# Nanobody variants against a PqqD family protein

Target, a PqqD family protein: MVSDPATIYPIRSEHVTWKALDGESVLLHLETGVYFSLNETGTAAWELFDGATPLAAVGEAICARFNVSAEQVRQDLFELTQTLQEEGLVEIHEDPATPPGTDRS

Starting nanobody, numbered sequentially along the chain: EVQLVESGGGLVQPGRSLTLSCAASGFTFSSYMMGWYRQAPGKQRELVAAIIDEWTFYADSVKGRFTISRDNAKNSIYLQMNSLRPEDTALYYCARWSSGGPLRPDVWGQGTQVTVSS

Structure prediction before any mutation:
């Protein structure tokens, strides 16, 4: 129902094994066999998918680190997260997506 | 016609070694991710090892004992299985992953039986 980047928390699936080299990575789902590769910015995002960092904060970290436009990062992260969820490589949680203080009103 | 043909299975004692081979035909072998799955009686098929380019992946239960390798000139992958245990008993399948987008297994061989028993 809600897909606000400030309220969703991606977390890497425990069924995924992955390897990183030179800032890039490859993911393999041990049950389905799905293989997915990530470039440098995708790898940085993947490393932040700890279930405690909202997608909006992931985007801010990518912008700060890689000197890329906020609009491009927003679009790329949305597409990446959607693809990873569809393939079972991440889960999307709203817990703790709704802890006190998540809304910066 | 795309085909994967496994060989090298057999009956062996615990602690011994076997090498499985999978010969591929009908596609451009070097362009595809390949791997090994196994299925024990009454259990679901599980990934054992996979290889793409220089990357290799292993199930935790076989790490340090099994090694996957690839010979593009022979259109073949291999699984070197050392320190075999009774729980390695299974039908072992060669698999090819699809191309484009997220990769997933789409072609399977008929399997080769490995039985580890005293």
């Amino acid at each position: 129902m809600v897909s606000d980047p400030a309220t969703i928390y991606p977390i890497r699936s425990e069924h995924v094994t992955w390897k990183a080299l030179d800032g890039e990575s490859v993911l393999l789902h041990l049950e389905t066999g799905v293989y997915f590769s990530l470039n440098e910015t995708g790898t940085a995002a993947w490393e932040l998918f700890d279930g405690a960092t909202p997608l909006a904060a992931v985007g801010e970290a990518i912008c700060a680190r890689f000197n890329v436009s906020a609009e491009q990062v927003r679009q790329d992260l949305f597409e990446l997260t959607q693809t990873l969820q569809e393939e079972g490589l991440v889960e999307i949680h709203e817990d703790p997506a709704t802890p006190p203080g998540t809304d910066r009103s | 016609e795309v085909q994967l043909v496994e060989s090298g299975g057999g009956l062996v004692q615990p602690g011994r070694s076997l090498t499985l081979s999978c010969a591929a035909s009908g596609f451009t072998f070097s362009s595809y991710m390949m791997g090994w799955y196994r299925q024990a009686p009454g259990k679901q098929r599980e990934l054992v090892a996979a290889i793409i380019d220089e990357w290799t992946f292993y199930a935790d239960s076989v790490k340090g004992r099994f090694t996957i390798s690839r010979d593009n000139a022979k259109n073949s992958i291999y699984l070197q299985m050392n320190s075999l245990r009774p729980e390695d008993t299974a039908l072992y399948y060669c698999a090819r992953w699809s191309s484009g987008g997220p990769l997933r297994p789409d072609v399977w061989g008929q399997g080769t039986q490995v039985t580890v028993s005293s």

The structures and binding effects here are all model predictions, and experiments might show something different.

## CDR3 beside target Phe36 and Glu87

The first design puts leucine in place of the nanobody's Pro102, and the way I see it, this is a predicted loss for binding. The proline rests against target Phe36 and Glu87. With leucine there is no reliable model of the complex, so the contacts cannot tell us why. The starting nanobody remains the incumbent.

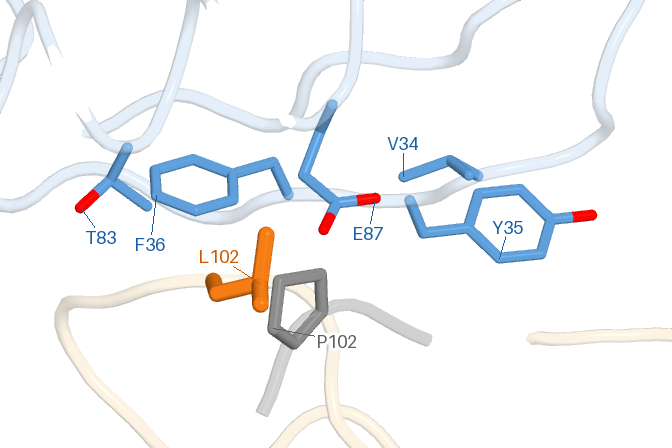
Leucine (orange) in place of Pro102 (gray), with target residues including Phe36 and Glu87 in blue. Here and below, any dashes link polar atoms that lie close in one sampled model; the discussion ignores those that don't recur across predictions.

Methionine in place of Pro102 is modelled as an affinity-neutral change. Its flexible side chain keeps the contacts with target Phe36 and Glu87 and also reaches Val34. That extra reach brings no evident benefit, and the incumbent keeps its proline.

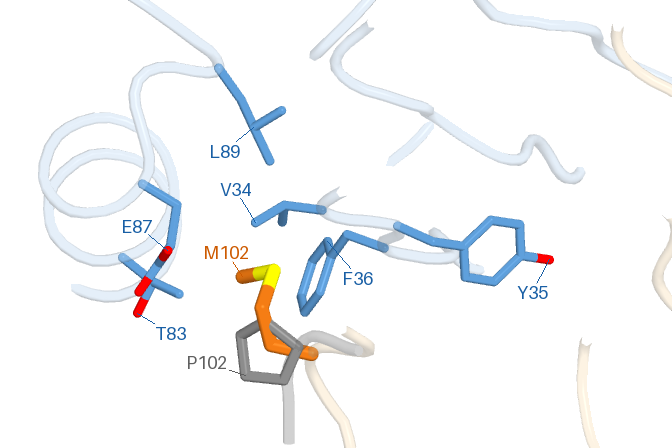
Methionine in place of Pro102, near target Val34, Phe36 and Glu87.

## CDR2 and CDR3 on the target's strands

Bearing isoleucine in place of Trp55 and serine in place of Phe57, the nanobody is predicted to bind less strongly. In the incumbent's CDR2, Trp55 lies against target Lys19, Leu21 and Val26, while Phe57 covers Val26, Leu28 and Tyr35. The variant cannot be placed with confidence. Removing both rings probably costs too much nonpolar surface, though I cannot divide the blame between them.

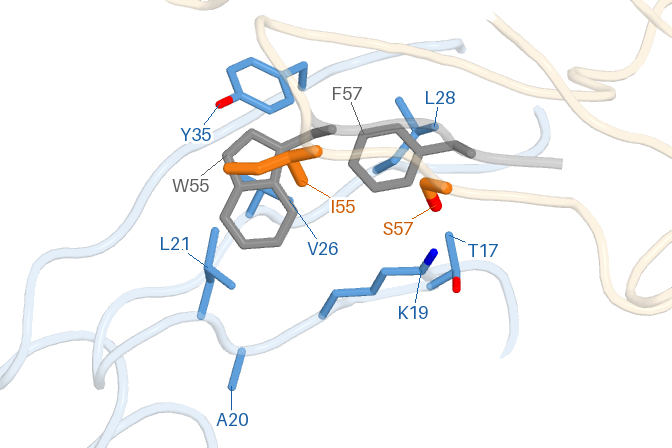
Isoleucine and serine in place of Trp55 and Phe57, with target Lys19, Leu21, Val26, Leu28 and Tyr35.

With histidine in place of Pro105, the expected effect on affinity is detrimental. This CDR3 proline sits against target Gly33, where the absence of a side chain allows a close approach. The variant has no dependable pose, but a larger, polar ring may fit poorly there, or the loop may miss proline's stiffness.

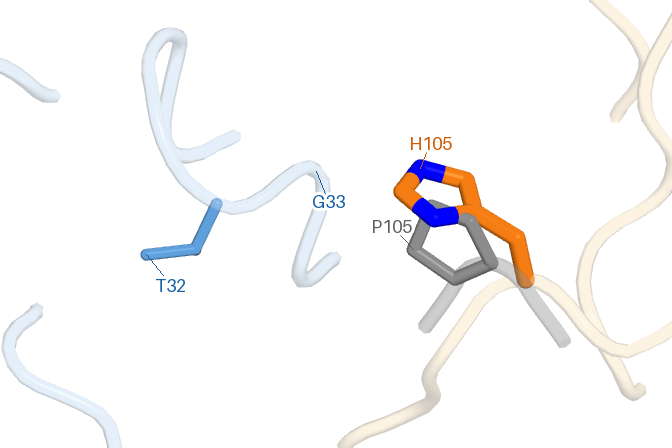
Histidine in place of Pro105, beside target Thr32 and Gly33.

The design with methionine in place of Phe57 is predicted to underperform the incumbent. It gives up the ring lying on target Val26, Leu28 and Tyr35, and no convincing arrangement takes over. Methionine is nonpolar too, so hydrophobicity alone seems insufficient at this spot.

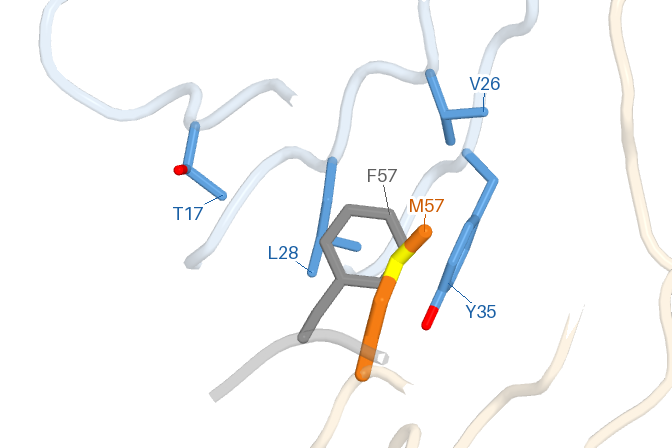
Methionine in place of Phe57, with target Thr17, Val26, Leu28 and Tyr35.

I read isoleucine in place of Trp97 as a loss for computed binding. This CDR3 tryptophan leans on target Gly33 and hydrogen-bonds to its backbone. The variant's placement is uncertain, but isoleucine has neither the flat ring nor a side-chain donor, which could explain the result.

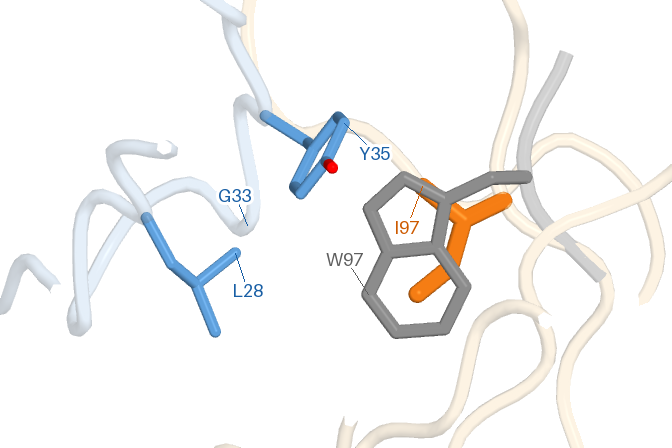
Isoleucine in place of Trp97, laid onto the incumbent's pose, with target Leu28, Gly33 and Tyr35.

For the complex, isoleucine in place of Trp97 together with valine in place of Leu103 is modelled as affinity-reducing. The incumbent's Leu103 touches target Tyr35 and pairs with it through a main-chain hydrogen bond. Again no trustworthy pose emerges. Valine does not rescue the loss of tryptophan, and its own effect remains unknown.

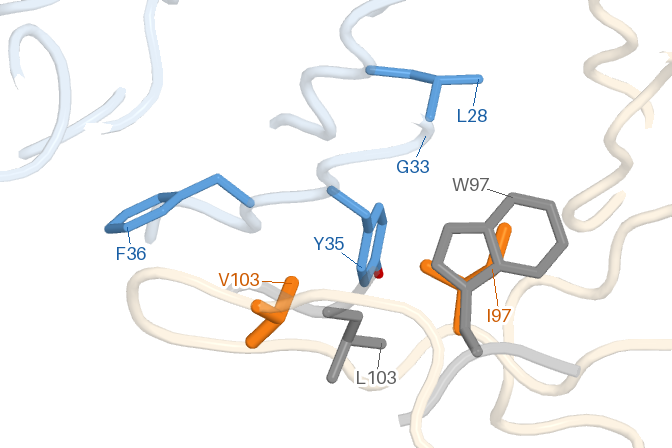
Isoleucine and valine in place of Trp97 and Leu103, with target Leu28, Gly33, Tyr35 and Phe36.

## CDR3 along target Tyr35 to Ser37

Bearing alanine in place of Leu103, the nanobody is predicted to bind far more strongly. Alanine keeps both the backbone hydrogen bond and the packing with target Tyr35. Elsewhere, nanobody Phe57 leaves Tyr35 and picks up target Trp18 and Lys19, while Trp97 shifts its packing from target Gly33 to Leu28. I infer that leucine is too bulky here and that a methyl group lets the whole interface settle. This design becomes the incumbent.

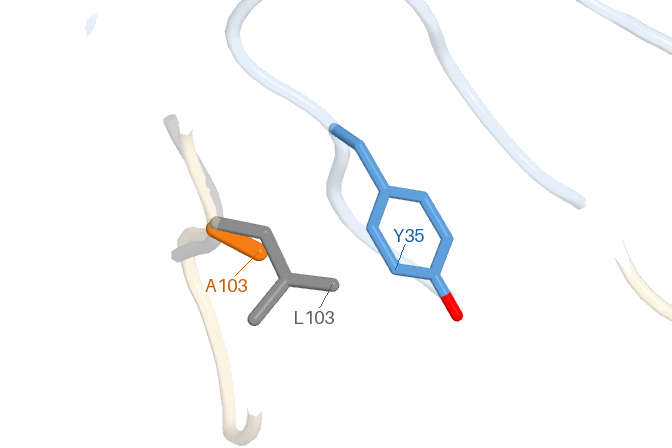
Alanine in place of Leu103, against target Tyr35.

With Ala103 present, the expected effect of leucine in place of Pro102 on affinity is beneficial. Leucine contacts target Phe36 and Glu87 as proline does, but nanobody Gly101 now forms a backbone hydrogen bond with target Ser37. Met33 in CDR1 also reaches target Leu28, while Trp97 loses its packing on target Leu28 and Tyr35, and Arg104 leaves target Val34.

Releasing proline's constraint may let the loop pair further along the strand. The same mutation fares worse beside Leu103, so its value depends on its neighbour. Leu102 is carried forward with Ala103.

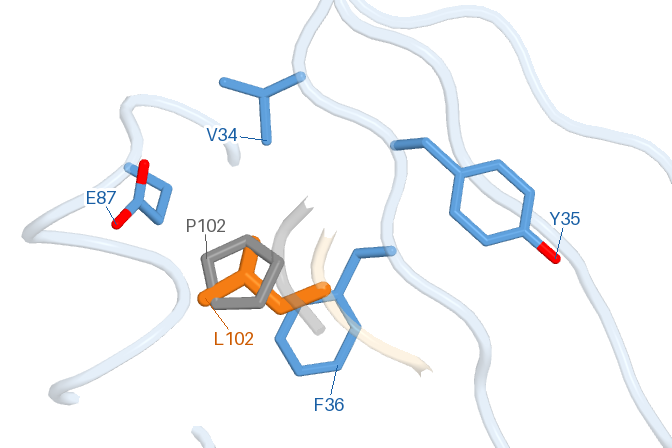
Leucine in place of Pro102, with target Val34, Tyr35, Phe36 and Glu87.

The design with serine in place of Ile52 and proline in place of Leu102 falls short of the incumbent in predicted binding. Ile52, in CDR2, rests on target Tyr35, which serine only grazes. Proline still meets target Phe36 and Glu87, but Gly101 loses its bond to target Ser37, and Phe57 moves from target Trp18 back to Tyr35. Either mutation could be responsible, and neither is kept.

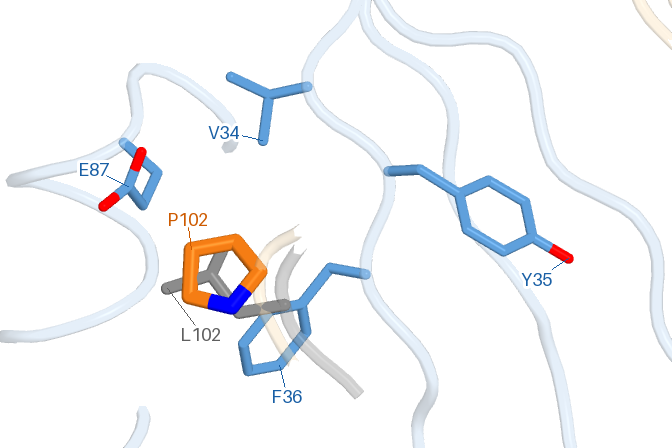
Proline in place of Leu102, with target Val34, Tyr35, Phe36 and Glu87.

To my eye, methionine in place of Ile52 with glutamate in place of Gly101 is a non-event for modelled binding. Methionine takes over the packing against target Tyr35, and glutamate preserves the bond to target Ser37, which uses only main-chain atoms. With both interactions intact the tie makes sense, and the incumbent stands.

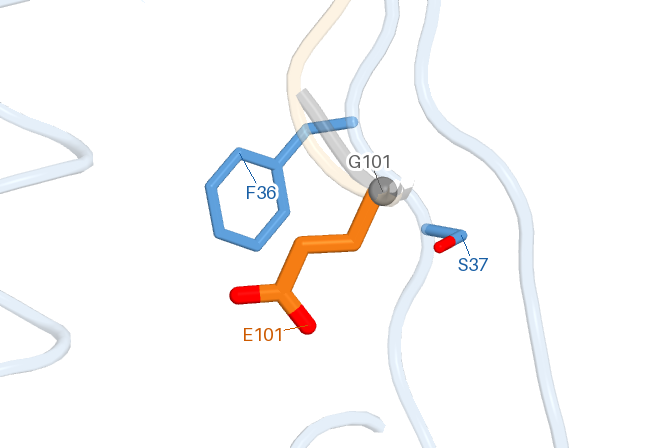
Glutamate in place of Gly101, beside target Phe36 and Ser37.

## CDR2 near target Thr17, CDR3 near target Phe36

Arginine in place of Phe57, combined with valine in place of Gly101, is computed to reduce affinity. In the incumbent, Phe57 spans target Thr17, Trp18, Lys19, Val26 and Leu28, whereas arginine engages only Thr17, by packing and a hydrogen bond. Valine keeps the backbone bond to target Ser37 and adds contact with Phe36. I suspect that a long, charged side chain suits the largely nonpolar patch poorly, though this design alone cannot separate the mutations.

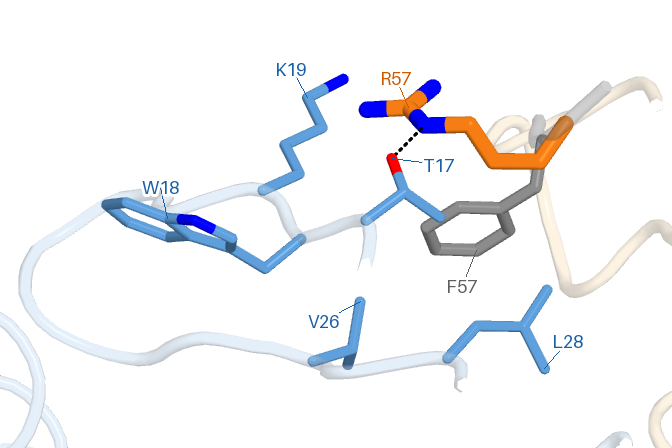
Arginine in place of Phe57, with target Thr17, Trp18, Lys19, Val26 and Leu28.

Carrying serine in place of Thr56, the nanobody is expected to bind with essentially unchanged strength. Both residues hydrogen-bond to target Lys19 through their own backbone, so threonine's methyl group appears to matter little. Thr56 stays.

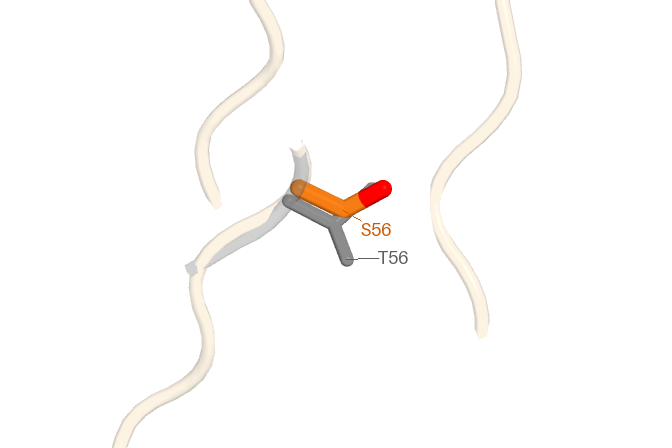
Serine in place of Thr56, with no target residue near enough to be drawn.

For serine in place of Phe57 with valine in place of Gly101, the predicted effect on affinity is beneficial. Serine only brushes target Thr17, Leu28 and Leu30, but nanobody Trp55 leaves target Leu21 and spreads onto Thr17, Trp18 and Leu28, taking over ground from the phenylalanine. Val101 again touches target Phe36 and bonds to Ser37.

This differs from the arginine design only at position 57, so serine is the better of those two residues, perhaps because it leaves room for Trp55. That would also fit the earlier loss with Ser57 and Ile55, where no ring is available to move in. The gain over the incumbent belongs to the pair, and both mutations are carried forward.

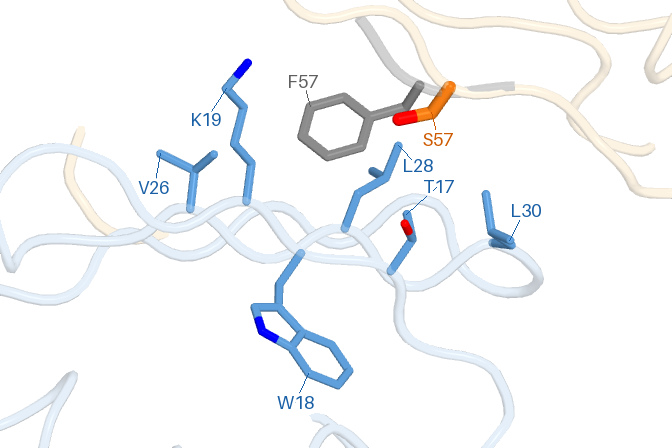
Serine in place of Phe57, with target residues including Thr17, Leu28 and Leu30.

## Around target Tyr35 and Trp18

The design with tyrosine in place of Ala103 is predicted to underperform the incumbent by a wide margin. Alanine sits against target Tyr35 with their backbones hydrogen-bonded, and the tyrosine variant yields no credible pose. As with leucine, bulk at this position probably hinders the loop's close approach to the strand.

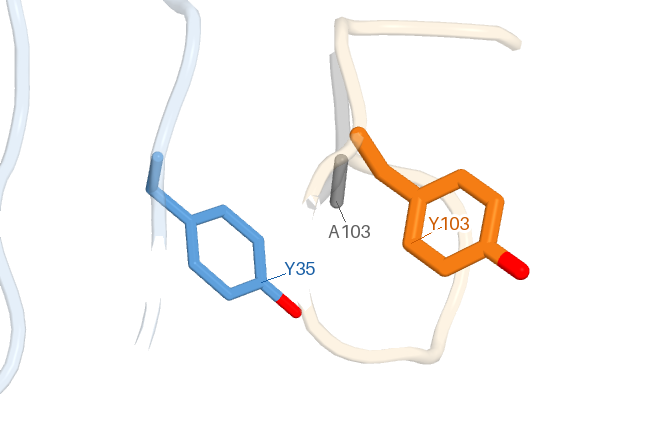
Tyrosine in place of Ala103, beside target Tyr35.

As I see it, phenylalanine in place of Trp55 makes no real difference to predicted binding. The smaller ring covers the same target residues, Thr17, Trp18, Lys19, Val26 and Leu28, and nanobody Trp97 regains contact with Leu28. Either aromatic face seems adequate, and the incumbent keeps Trp55.

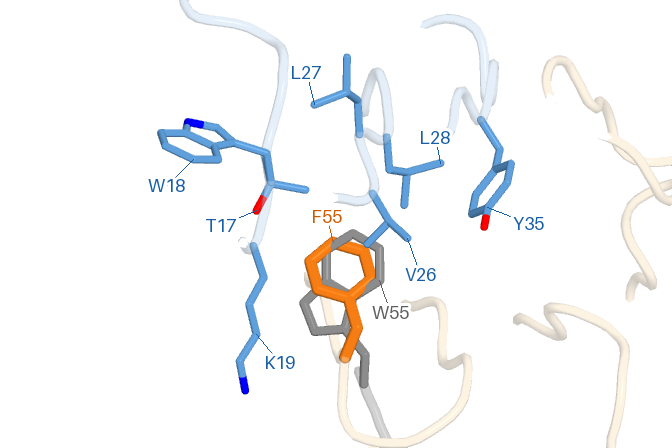
Phenylalanine in place of Trp55, with target residues including Thr17, Trp18, Lys19, Val26 and Leu28.

## The whole interface

The best design carries Ser57, Val101, Leu102 and Ala103. Its interface is modelled with confidence, and it is predicted to bind far better than the starting nanobody.

Its sequence: EVQLVESGGGLVQPGRSLTLSCAASGFTFSSYMMGWYRQAPGKQRELVAAIIDEWTSYADSVKGRFTISRDNAKNSIYLQMNSLRPEDTALYYCARWSSGVLARPDVWGQGTQVTVSS

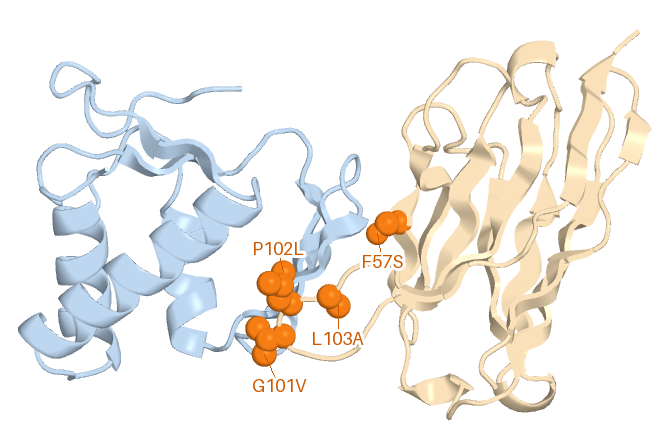
The final complex, with the target in pale blue, the nanobody in pale orange and the side chains that differ from the start as orange spheres.

Against this target, the predictions favor a CDR3 that pairs backbone to backbone with the strand, position 103 with target Tyr35 and position 101 with target Ser37. Position 103 should be small, with alanine far ahead of leucine or tyrosine. Once that alanine is present, leucine is preferred to proline at 102, against target Phe36 and Glu87. Position 101 is more permissive, keeping its bond as glycine, glutamate or valine. Trp97 and Pro105 are best retained near target Gly33.

In CDR2, the predictions favor an aromatic ring over the target patch formed by Thr17, Trp18, Lys19, Val26 and Leu28. Tryptophan or phenylalanine at 55 supplies it when accompanied by Ser57 and Val101. Nonpolar Met33 and Ile52 cover target Tyr35, framework Leu47 meets target Leu28 and Leu30, and Arg104 forms a salt bridge with target Glu87, although no design tests these positions individually.

The predictions argue against bulk at 103, isoleucine at 97, histidine at 105, methionine or arginine at 57, and removing both CDR2 rings from that patch at once.